Target: 4-oxalocrotonate tautomerase-like domain-containing protein, from Actinomycetes

Target sequence: MTAARFEGDPMPFITVEILPGRTIDQRQDFAAAVTAAAVTHLATQPDRVRIRFTEISEDDLARGGFLLSRTPGRELP

Starting minibinder sequence: SEEEEERAAVAAFAVEIAEALAAAGFPSDDPDDPVRIEIEIESRRRRRGRRRRRLEYVLTFPLGGSEEELVRQARRQMQ

The predicted pose of the binder on its target:
Amino acid sequence: MTAARFEGDPMPFITVEILPGRTIDQRQDFAAAVTAAAVTHLATQPDRVRIRFTEISEDDLARGGFLLSRTPGRELP
Amino acid sequence: SEEEEERAAVAAFAVEIAEALAAAGFPSDDPDDPVRIEIEIESRRRRRGRRRRRLEYVLTFPLGGSEEELVRQARRQMQ
């Protein structure tokens, strides 16, 4: 309901880390929605909202001791 | 308090981020396909020490879920 007030001209910077597979159109739609939400809830202006998408590869993420690039199902015998 | 109001605003923003993920088609059925979102907000510098006030939040969304589940996770992580 009530947006909190941030003193001193808030400048939101949003970094989004994702695996491959999201298209440019999906990123554009997300960026537009997030920017509008930031204006509403953080009392800022669209020009002050910055979004960086960082695509990481399956070689850059490990879970359960295995790189995602090496887990196309079950990796251990 | 002032800090409580700021956190509540960021929590509401985080909920809208979850909704935006769903609407933009980011979720998948792959449980190893996370989205990690960092929110950094700079505001007026504090008087002493010249440090800018920075608020930093990290949200991680497991992408195999409905919009409702993503919203629930955003709220949980912002408690």

Nothing here is measured in the lab: every structure and every effect is a computed prediction.

## Candidate 1: position 10

With valine 10 mutated to tryptophan, the binder is predicted to bind the target less avidly. Both side chains reach from the binder's first helix to target Phe6. The much larger indole finds no additional partner, so it may simply be too bulky here. The starting design remains the template.

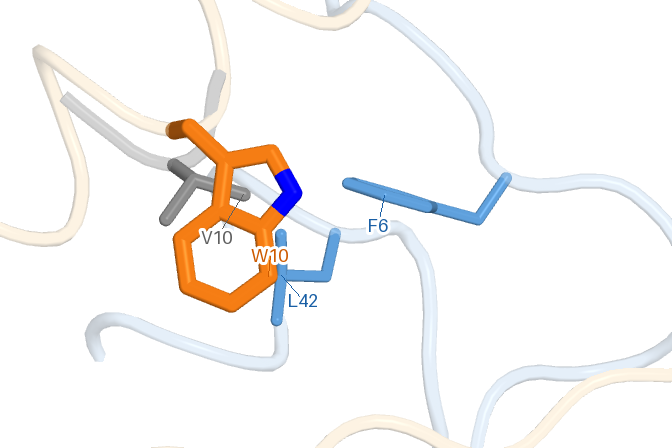
Valine 10 to tryptophan beside target Phe6 and Leu42, with the old side chain gray, the new one orange and target residues blue. In every panel, a dashed line is a polar contact in that particular model; the text counts only contacts that most of the models share.

## Candidate 2: position 44

Versus the template, the arginine 44 to proline variant is modelled as an equally good binder, and is not kept. In this binder loop, Arg44 forms a backbone hydrogen bond with target Gly8. Proline loses it and only grazes target Gly8, Asp9 and Pro10, which suggests the bond is dispensable.

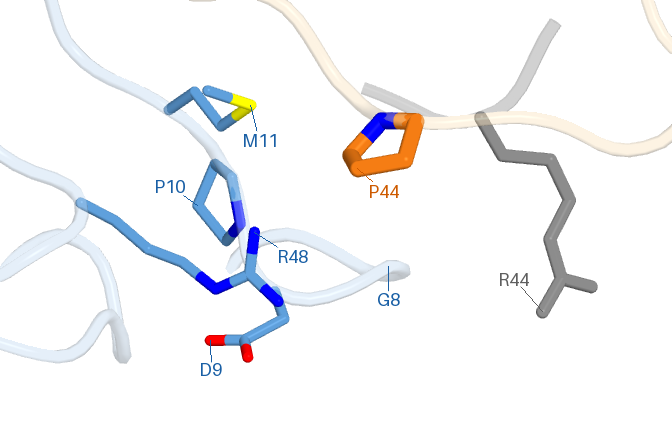
Arginine 44 to proline near target Gly8, Asp9 and Pro10, with the old binder laid onto the new pose.

## Candidate 3: position 16

If glutamate 16 is mutated to aspartate, the binder is expected to bind no differently. The shorter acid still rests against target Ala37 and His41 from the first helix, and still hydrogen bonds to the histidine. Either length appears sufficient, and the template keeps glutamate.

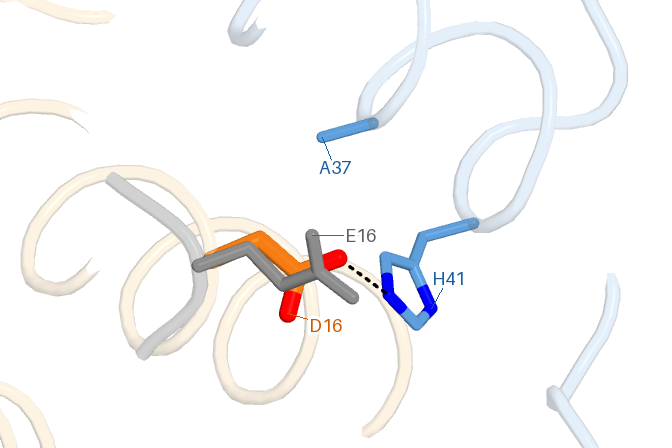
Glutamate 16 to aspartate, with target Ala37 and His41.

## Candidate 4: position 32

Here aspartate 32 to leucine is examined. Predicted binding is essentially unaffected. The binder's loop aspartate forms a salt bridge with target Arg63 and touches Leu68, whereas leucine lies against target Arg63, Leu68, Thr71 and Arg74. Broader packing may compensate for the lost charge pair. The mutation is not carried forward.

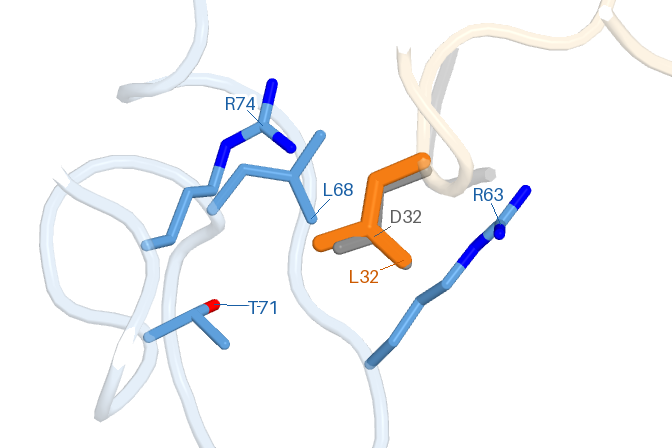
Aspartate 32 to leucine among target Arg63, Leu68, Thr71 and Arg74.

## Candidate 5: position 25

With glycine 25 mutated to threonine, the binder is predicted to bind much as before. This loop position loses its backbone hydrogen bond to target Gln26, and neighboring binder Phe26 loses its own to target Arg22. Binder Ile17 and Ala24 also leave target Phe30, while binder Ser43 meets target Gly8. The contacts do not explain why these losses cost so little. Glycine stays.

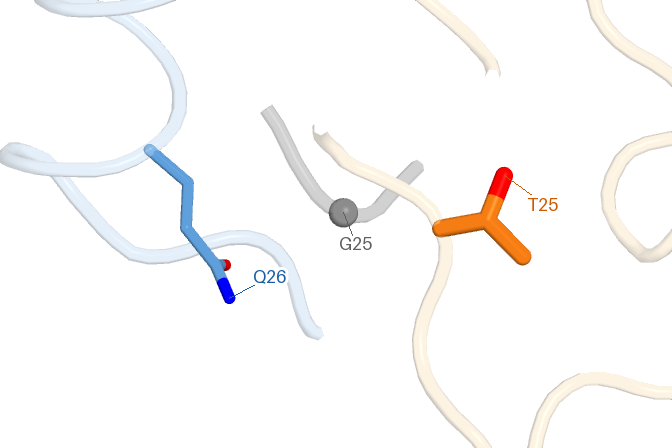
Glycine 25 to threonine beside target Gln26.

## Candidate 6: position 55

Compared with the template, the leucine 55 to glutamine variant is computed to be about as good a binder. Glutamine, on the binder's second strand, maintains leucine's contact with target Phe6, so a flexible polar residue of similar size seems acceptable. New contacts elsewhere, including binder Ile17 with target Val34, bring no net gain. The template is unchanged.

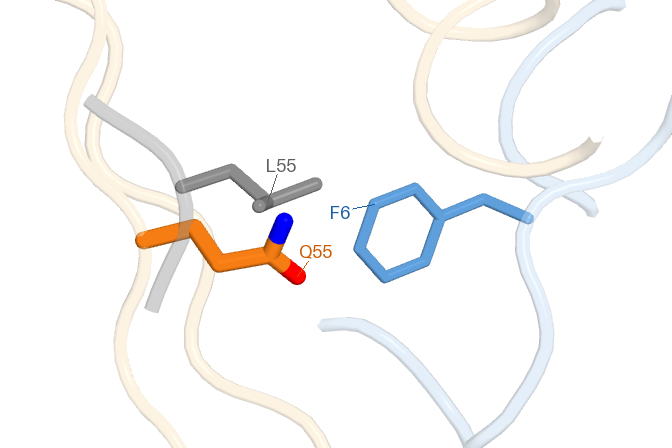
Leucine 55 to glutamine next to target Phe6.

## Candidate 7: positions 10, 21 and 26

If the binder is given valine 10 to isoleucine, leucine 21 to isoleucine and phenylalanine 26 to tyrosine, it is expected to bind worse. The helix isoleucines preserve the contacts with target Phe6 and Phe30, respectively, although binder Leu55 comes away from Phe6.

The larger change is in the loop, where binder Phe26 nestles among target Ile18, Arg22, Gln26, Arg27, Phe30 and Phe53. Tyrosine retains only Arg22, Gln26 and Phe30, and loses the backbone hydrogen bond to Arg22. Its hydroxyl may suit the nonpolar part of this pocket poorly, but the mutations cannot be judged separately. None is kept.

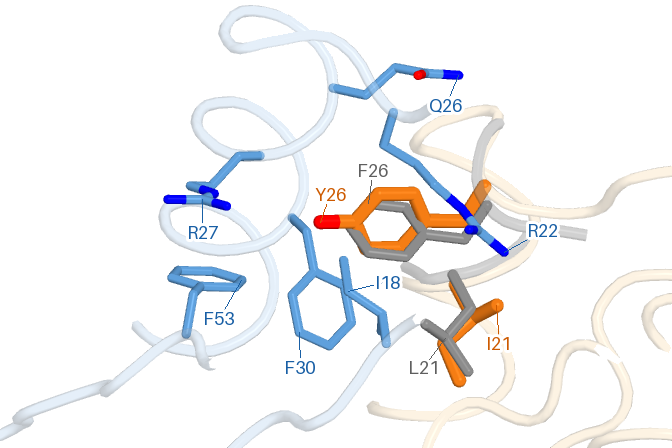
Phenylalanine 26 to tyrosine and leucine 21 to isoleucine, with target Ile18, Arg22, Phe30 and Phe53.

## Candidate 8: positions 6, 26 and 37

Here glutamate 6 to leucine, phenylalanine 26 to proline and isoleucine 37 to methionine are examined together. Predicted binding is greatly diminished. Binder Pro26 makes no lasting contact with the pocket that phenylalanine fills, and the adjacent Gly25 loses its hydrogen bond to target Gln26. Binder Leu6 only skims target Phe6, which the glutamate rests against.

On the binder's first strand, Met37 meets target Val16, Phe30 and Val34, where isoleucine makes only glancing contacts. The vacated pocket plausibly outweighs this gain, though its effect is not isolated. All three mutations are dropped.

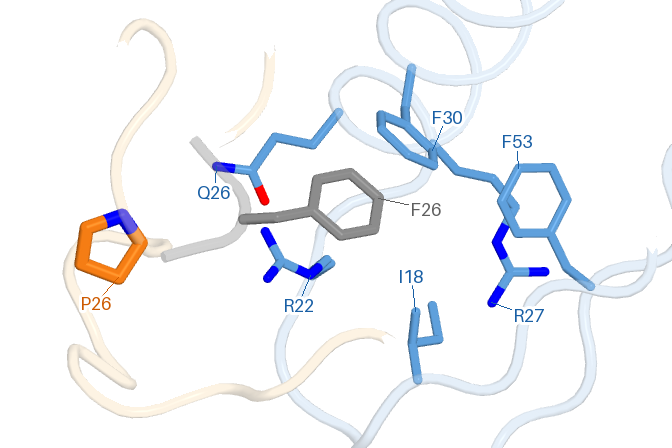
Phenylalanine 26 to proline, with target Ile18, Arg22, Gln26, Arg27, Phe30 and Phe53.

## Candidate 9: position 55

With leucine 55 mutated to phenylalanine, the binder is predicted to bind less avidly. The new ring has no stable contact with target Phe6, which both leucine and glutamine reach. A rigid aromatic side chain probably fits this space less easily than those smaller ones. Leucine stays.

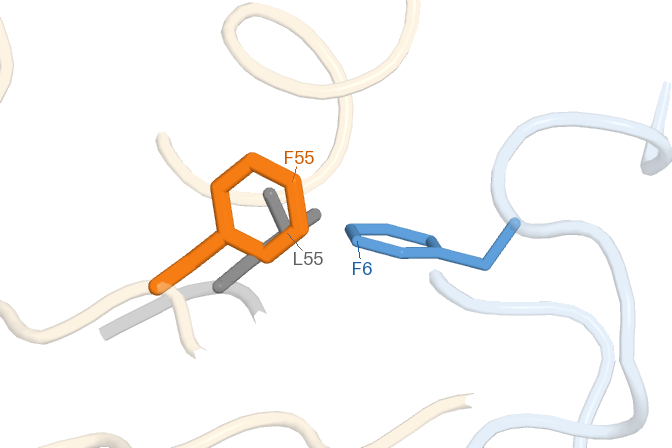
Leucine 55 to phenylalanine, with target Phe6.

## Candidate 10: position 5

Versus the template, the glutamate 5 to serine variant is modelled as an equally good binder. Either residue, early in the first helix, only brushes target Ala4, so there seems to be little interaction to lose. The mutation is not kept.

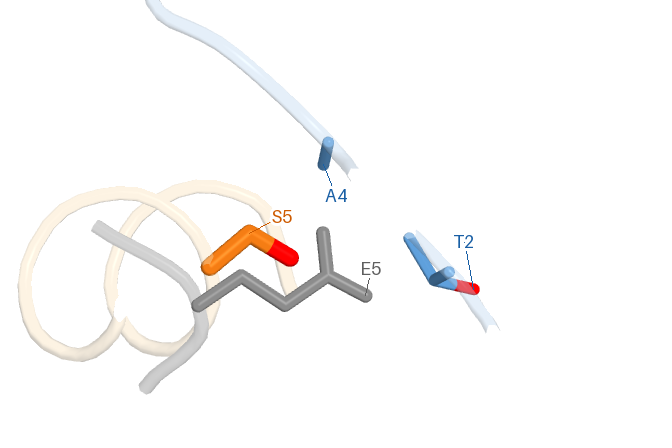
Glutamate 5 to serine near target Thr2 and Ala4.

## Candidate 11: positions 5, 13 and 44

Given glutamate 5 to phenylalanine, phenylalanine 13 to isoleucine and arginine 44 to asparagine, the binder is expected to bind worse. From the first helix, binder Phe13 covers a nonpolar patch of target Ile14, Val34, Ala37, Ala38 and Leu42. Isoleucine reaches only target Ala38, His41 and Leu42. Binder Asn44 loses the backbone bond to target Gly8, while binder Phe5 gains contact with target Arg5.

Since proline 44 loses the same bond harmlessly, the beta-branched isoleucine is a reasonable suspect, though an unproven one. The template stands.

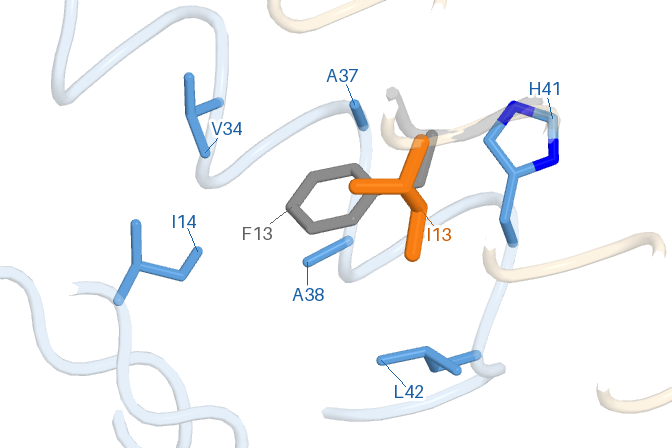
Phenylalanine 13 to isoleucine, with target Ile14, Val34, Ala37, Ala38, His41 and Leu42.

## Candidate 12: positions 9, 13 and 38

Here alanine 9 to arginine, phenylalanine 13 to leucine and glutamate 38 to threonine are examined. Predicted binding is enhanced, and this candidate becomes the template. In the helix, binder Arg9 keeps alanine's contact with target Ala4 and extends to Phe6. Binder Leu13 holds target Ala37, Ala38 and Leu42 but gives up Val34 and Ile14, which are now met by binder Ile17 and Ile39, respectively.

Binder Thr38 preserves the backbone pairing with target Thr15, and threonine's preference for strands may steady it. Any of these mutations could contribute to the gain.

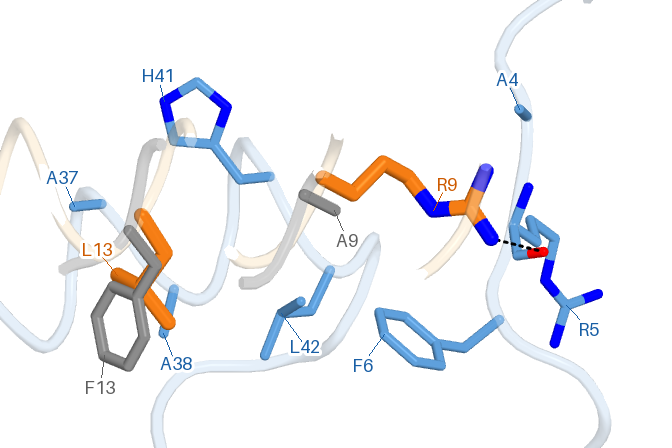
Phenylalanine 13 to leucine and alanine 9 to arginine, with target Ala4, Phe6, Ala37, Ala38 and Leu42.

## Candidate 13: position 34

With proline 34 mutated to phenylalanine, the binder is predicted to bind more avidly. At the start of the first strand, the template's proline hardly reaches target Glu17, whereas phenylalanine lies against target Leu19 and Leu61. Nearby contacts shift too: binder Leu63 gains target Ile18, and binder Phe26 loses target Phe53. The benefit may come from covering the leucines, from lifting proline's backbone constraint, or both. This candidate becomes the template.

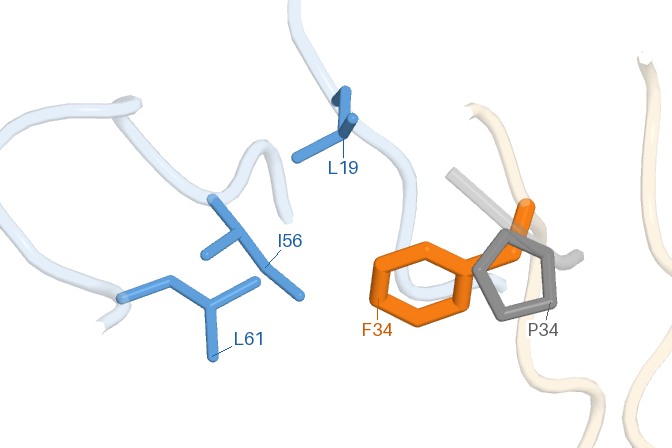
Proline 34 to phenylalanine beside target Leu19, Ile56 and Leu61.

## Candidate 14: position 40

Against the new template, the glutamate 40 to aspartate variant is computed to bind about equally well. This strand residue pairs with target Phe13 through its backbone, which probably explains why shortening the side chain matters little. Glutamate is retained.

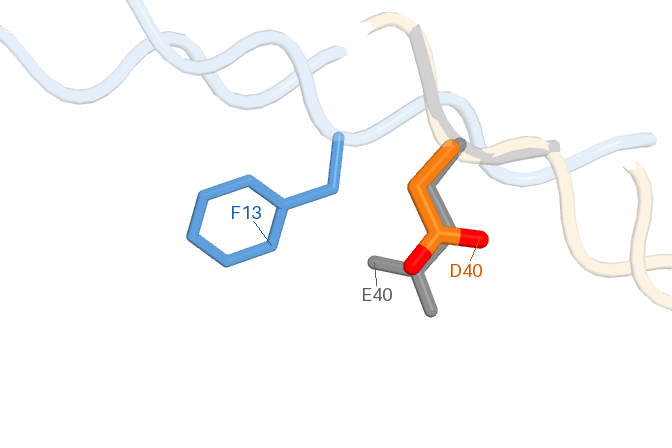
Glutamate 40 to aspartate, with target Phe13.

## Candidate 15: position 2

If glutamate 2 is mutated to histidine, the binder is expected to bind no differently. At the tip of the first helix, glutamate has no persistent partner, and histidine makes only faint contact with target Arg5 and Glu7. The position appears peripheral, and the template is unchanged.

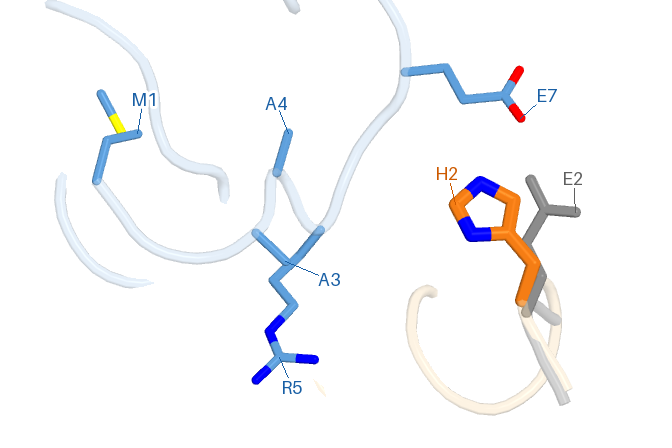
Glutamate 2 to histidine near target Arg5 and Glu7.

## Candidate 16: position 2

Here glutamate 2 to glutamine is examined. Modelled binding is essentially unaffected. Unlike the acid, the neutral amide touches and hydrogen bonds to target Glu7, which also gains a salt bridge with binder Arg53. Such polar contacts at the rim may do little more than replace interactions with water. The mutation is not kept.

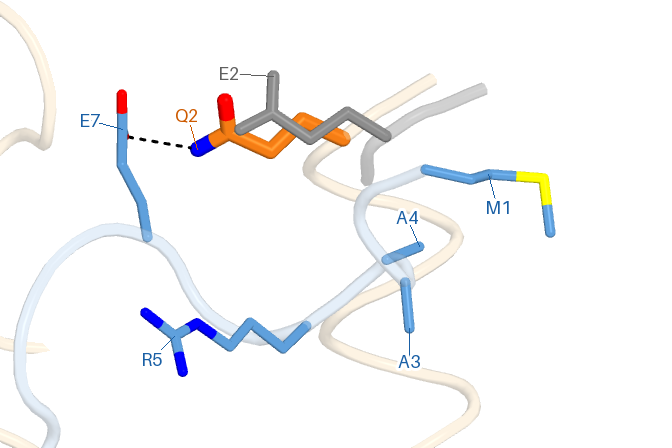
Glutamate 2 to glutamine near target Arg5 and Glu7.

## Candidate 17: position 36

With arginine 36 mutated to isoleucine, the binder is predicted to bind much as before. This strand position loses its salt bridge and side-chain packing with target Glu17, but the backbone hydrogen bond survives. The pairing may matter more than the charge, or isoleucine's strand preference may offset the loss. Arginine stays.

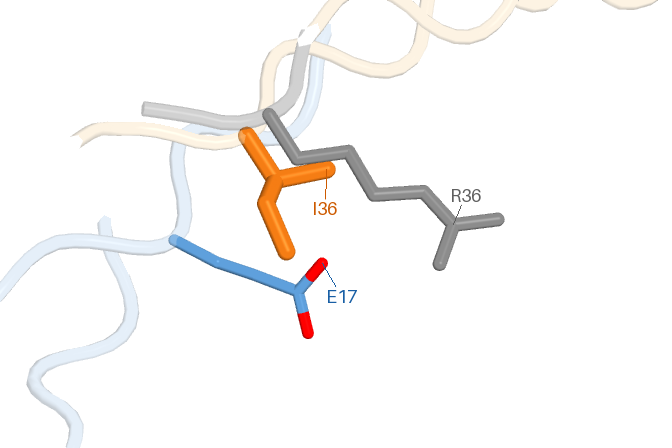
Arginine 36 to isoleucine beside target Glu17.

## Candidate 18: positions 9, 13 and 72

Versus the template, the variant with arginine 9 to alanine, leucine 13 to phenylalanine and arginine 72 to glutamate is modelled as an equally good binder. Binder Ala9 keeps target Phe6 but loses Arg5 and His41, while binder Phe13 adds target Ile14, Val34 and His41 to leucine's contacts. Position 72, in the second helix, has no regular target partner either way.

Restoring the original residues at 9 and 13 at no apparent cost hints that binder Thr38 matters in candidate 12, but the changes at 34 and 72 prevent a clean comparison. The template stands.

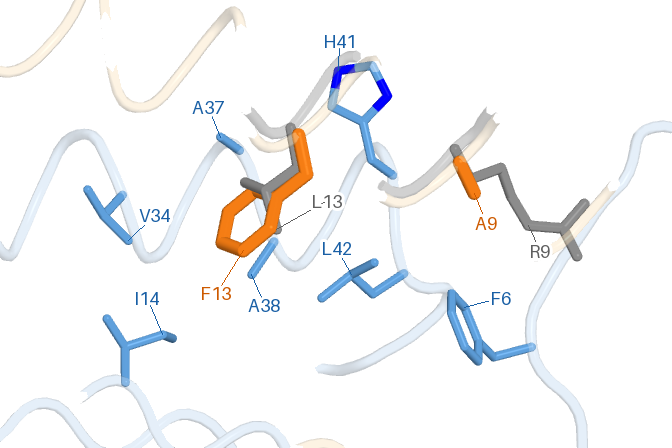
Leucine 13 to phenylalanine and arginine 9 to alanine, with target Phe6, Ile14, Val34 and His41.

## Candidate 19: position 34

If phenylalanine 34 is mutated to glutamate, the binder is expected to bind about the same. Glutamate trades the packing against target Leu19 and Leu61 for a salt bridge with target Arg63, while binder Arg36 loses its bridge to target Glu17. With such different residues performing alike, either interaction may serve, or the main benefit may be the absence of proline. Phenylalanine is retained.

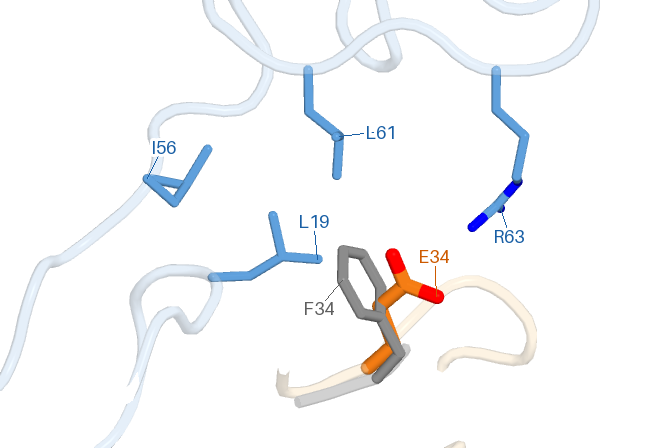
Phenylalanine 34 to glutamate, with target Leu19, Ile56, Leu61 and Arg63.

## The resulting design

The best design is candidate 13, which is predicted to bind far better than the start, with a confidently modelled interface. It carries alanine 9 to arginine, phenylalanine 13 to leucine, proline 34 to phenylalanine and glutamate 38 to threonine.

Final sequence: SEEEEERARVAALAVEIAEALAAAGFPSDDPDDFVRITIEIESRRRRRGRRRRRLEYVLTFPLGGSEEELVRQARRQMQ

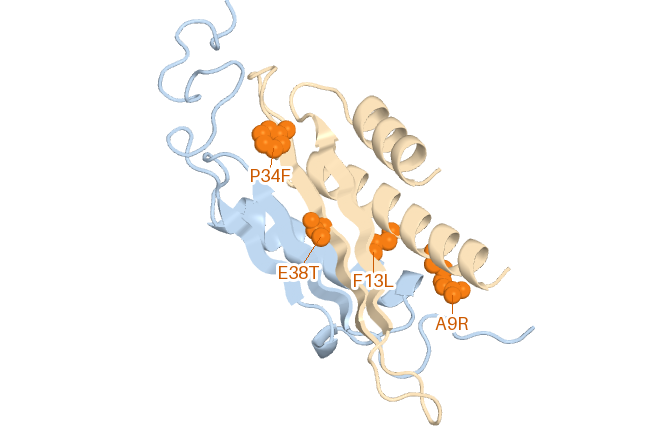
The whole final complex, with the target pale blue, the binder pale orange and side chains that differ from the start as orange spheres.

## What the target wants

The predictions favor a binder strand whose positions 36, 38, 40 and 42 pair with the backbone of target Glu17, Thr15, Phe13 and Met11. Side chains at 36 and 40 tolerate the changes tried, and threonine at 38 belongs to an improved combination. At binder position 34, they favor either phenylalanine against target Leu19 and Leu61 or glutamate paired with target Arg63.

Beside the strand, the favored helix puts leucine or phenylalanine at 13 against target Ala37, Ala38 and Leu42, and aliphatic residues at 17 and 21 against target Phe30. The following loop keeps Phe26 in the pocket by target Ile18 and Phe30. Around target Phe6, modest size is preferred: valine at binder position 10, and leucine or glutamine at 55.

Individual polar contacts at binder positions 2, 25, 32 and 44 seem to change predicted binding little. The predictions argue against tryptophan at 10, phenylalanine at 55 and proline at 34. Less certainly, because they appear only alongside other mutations, isoleucine at 13 and tyrosine or proline at 26 are also disfavored.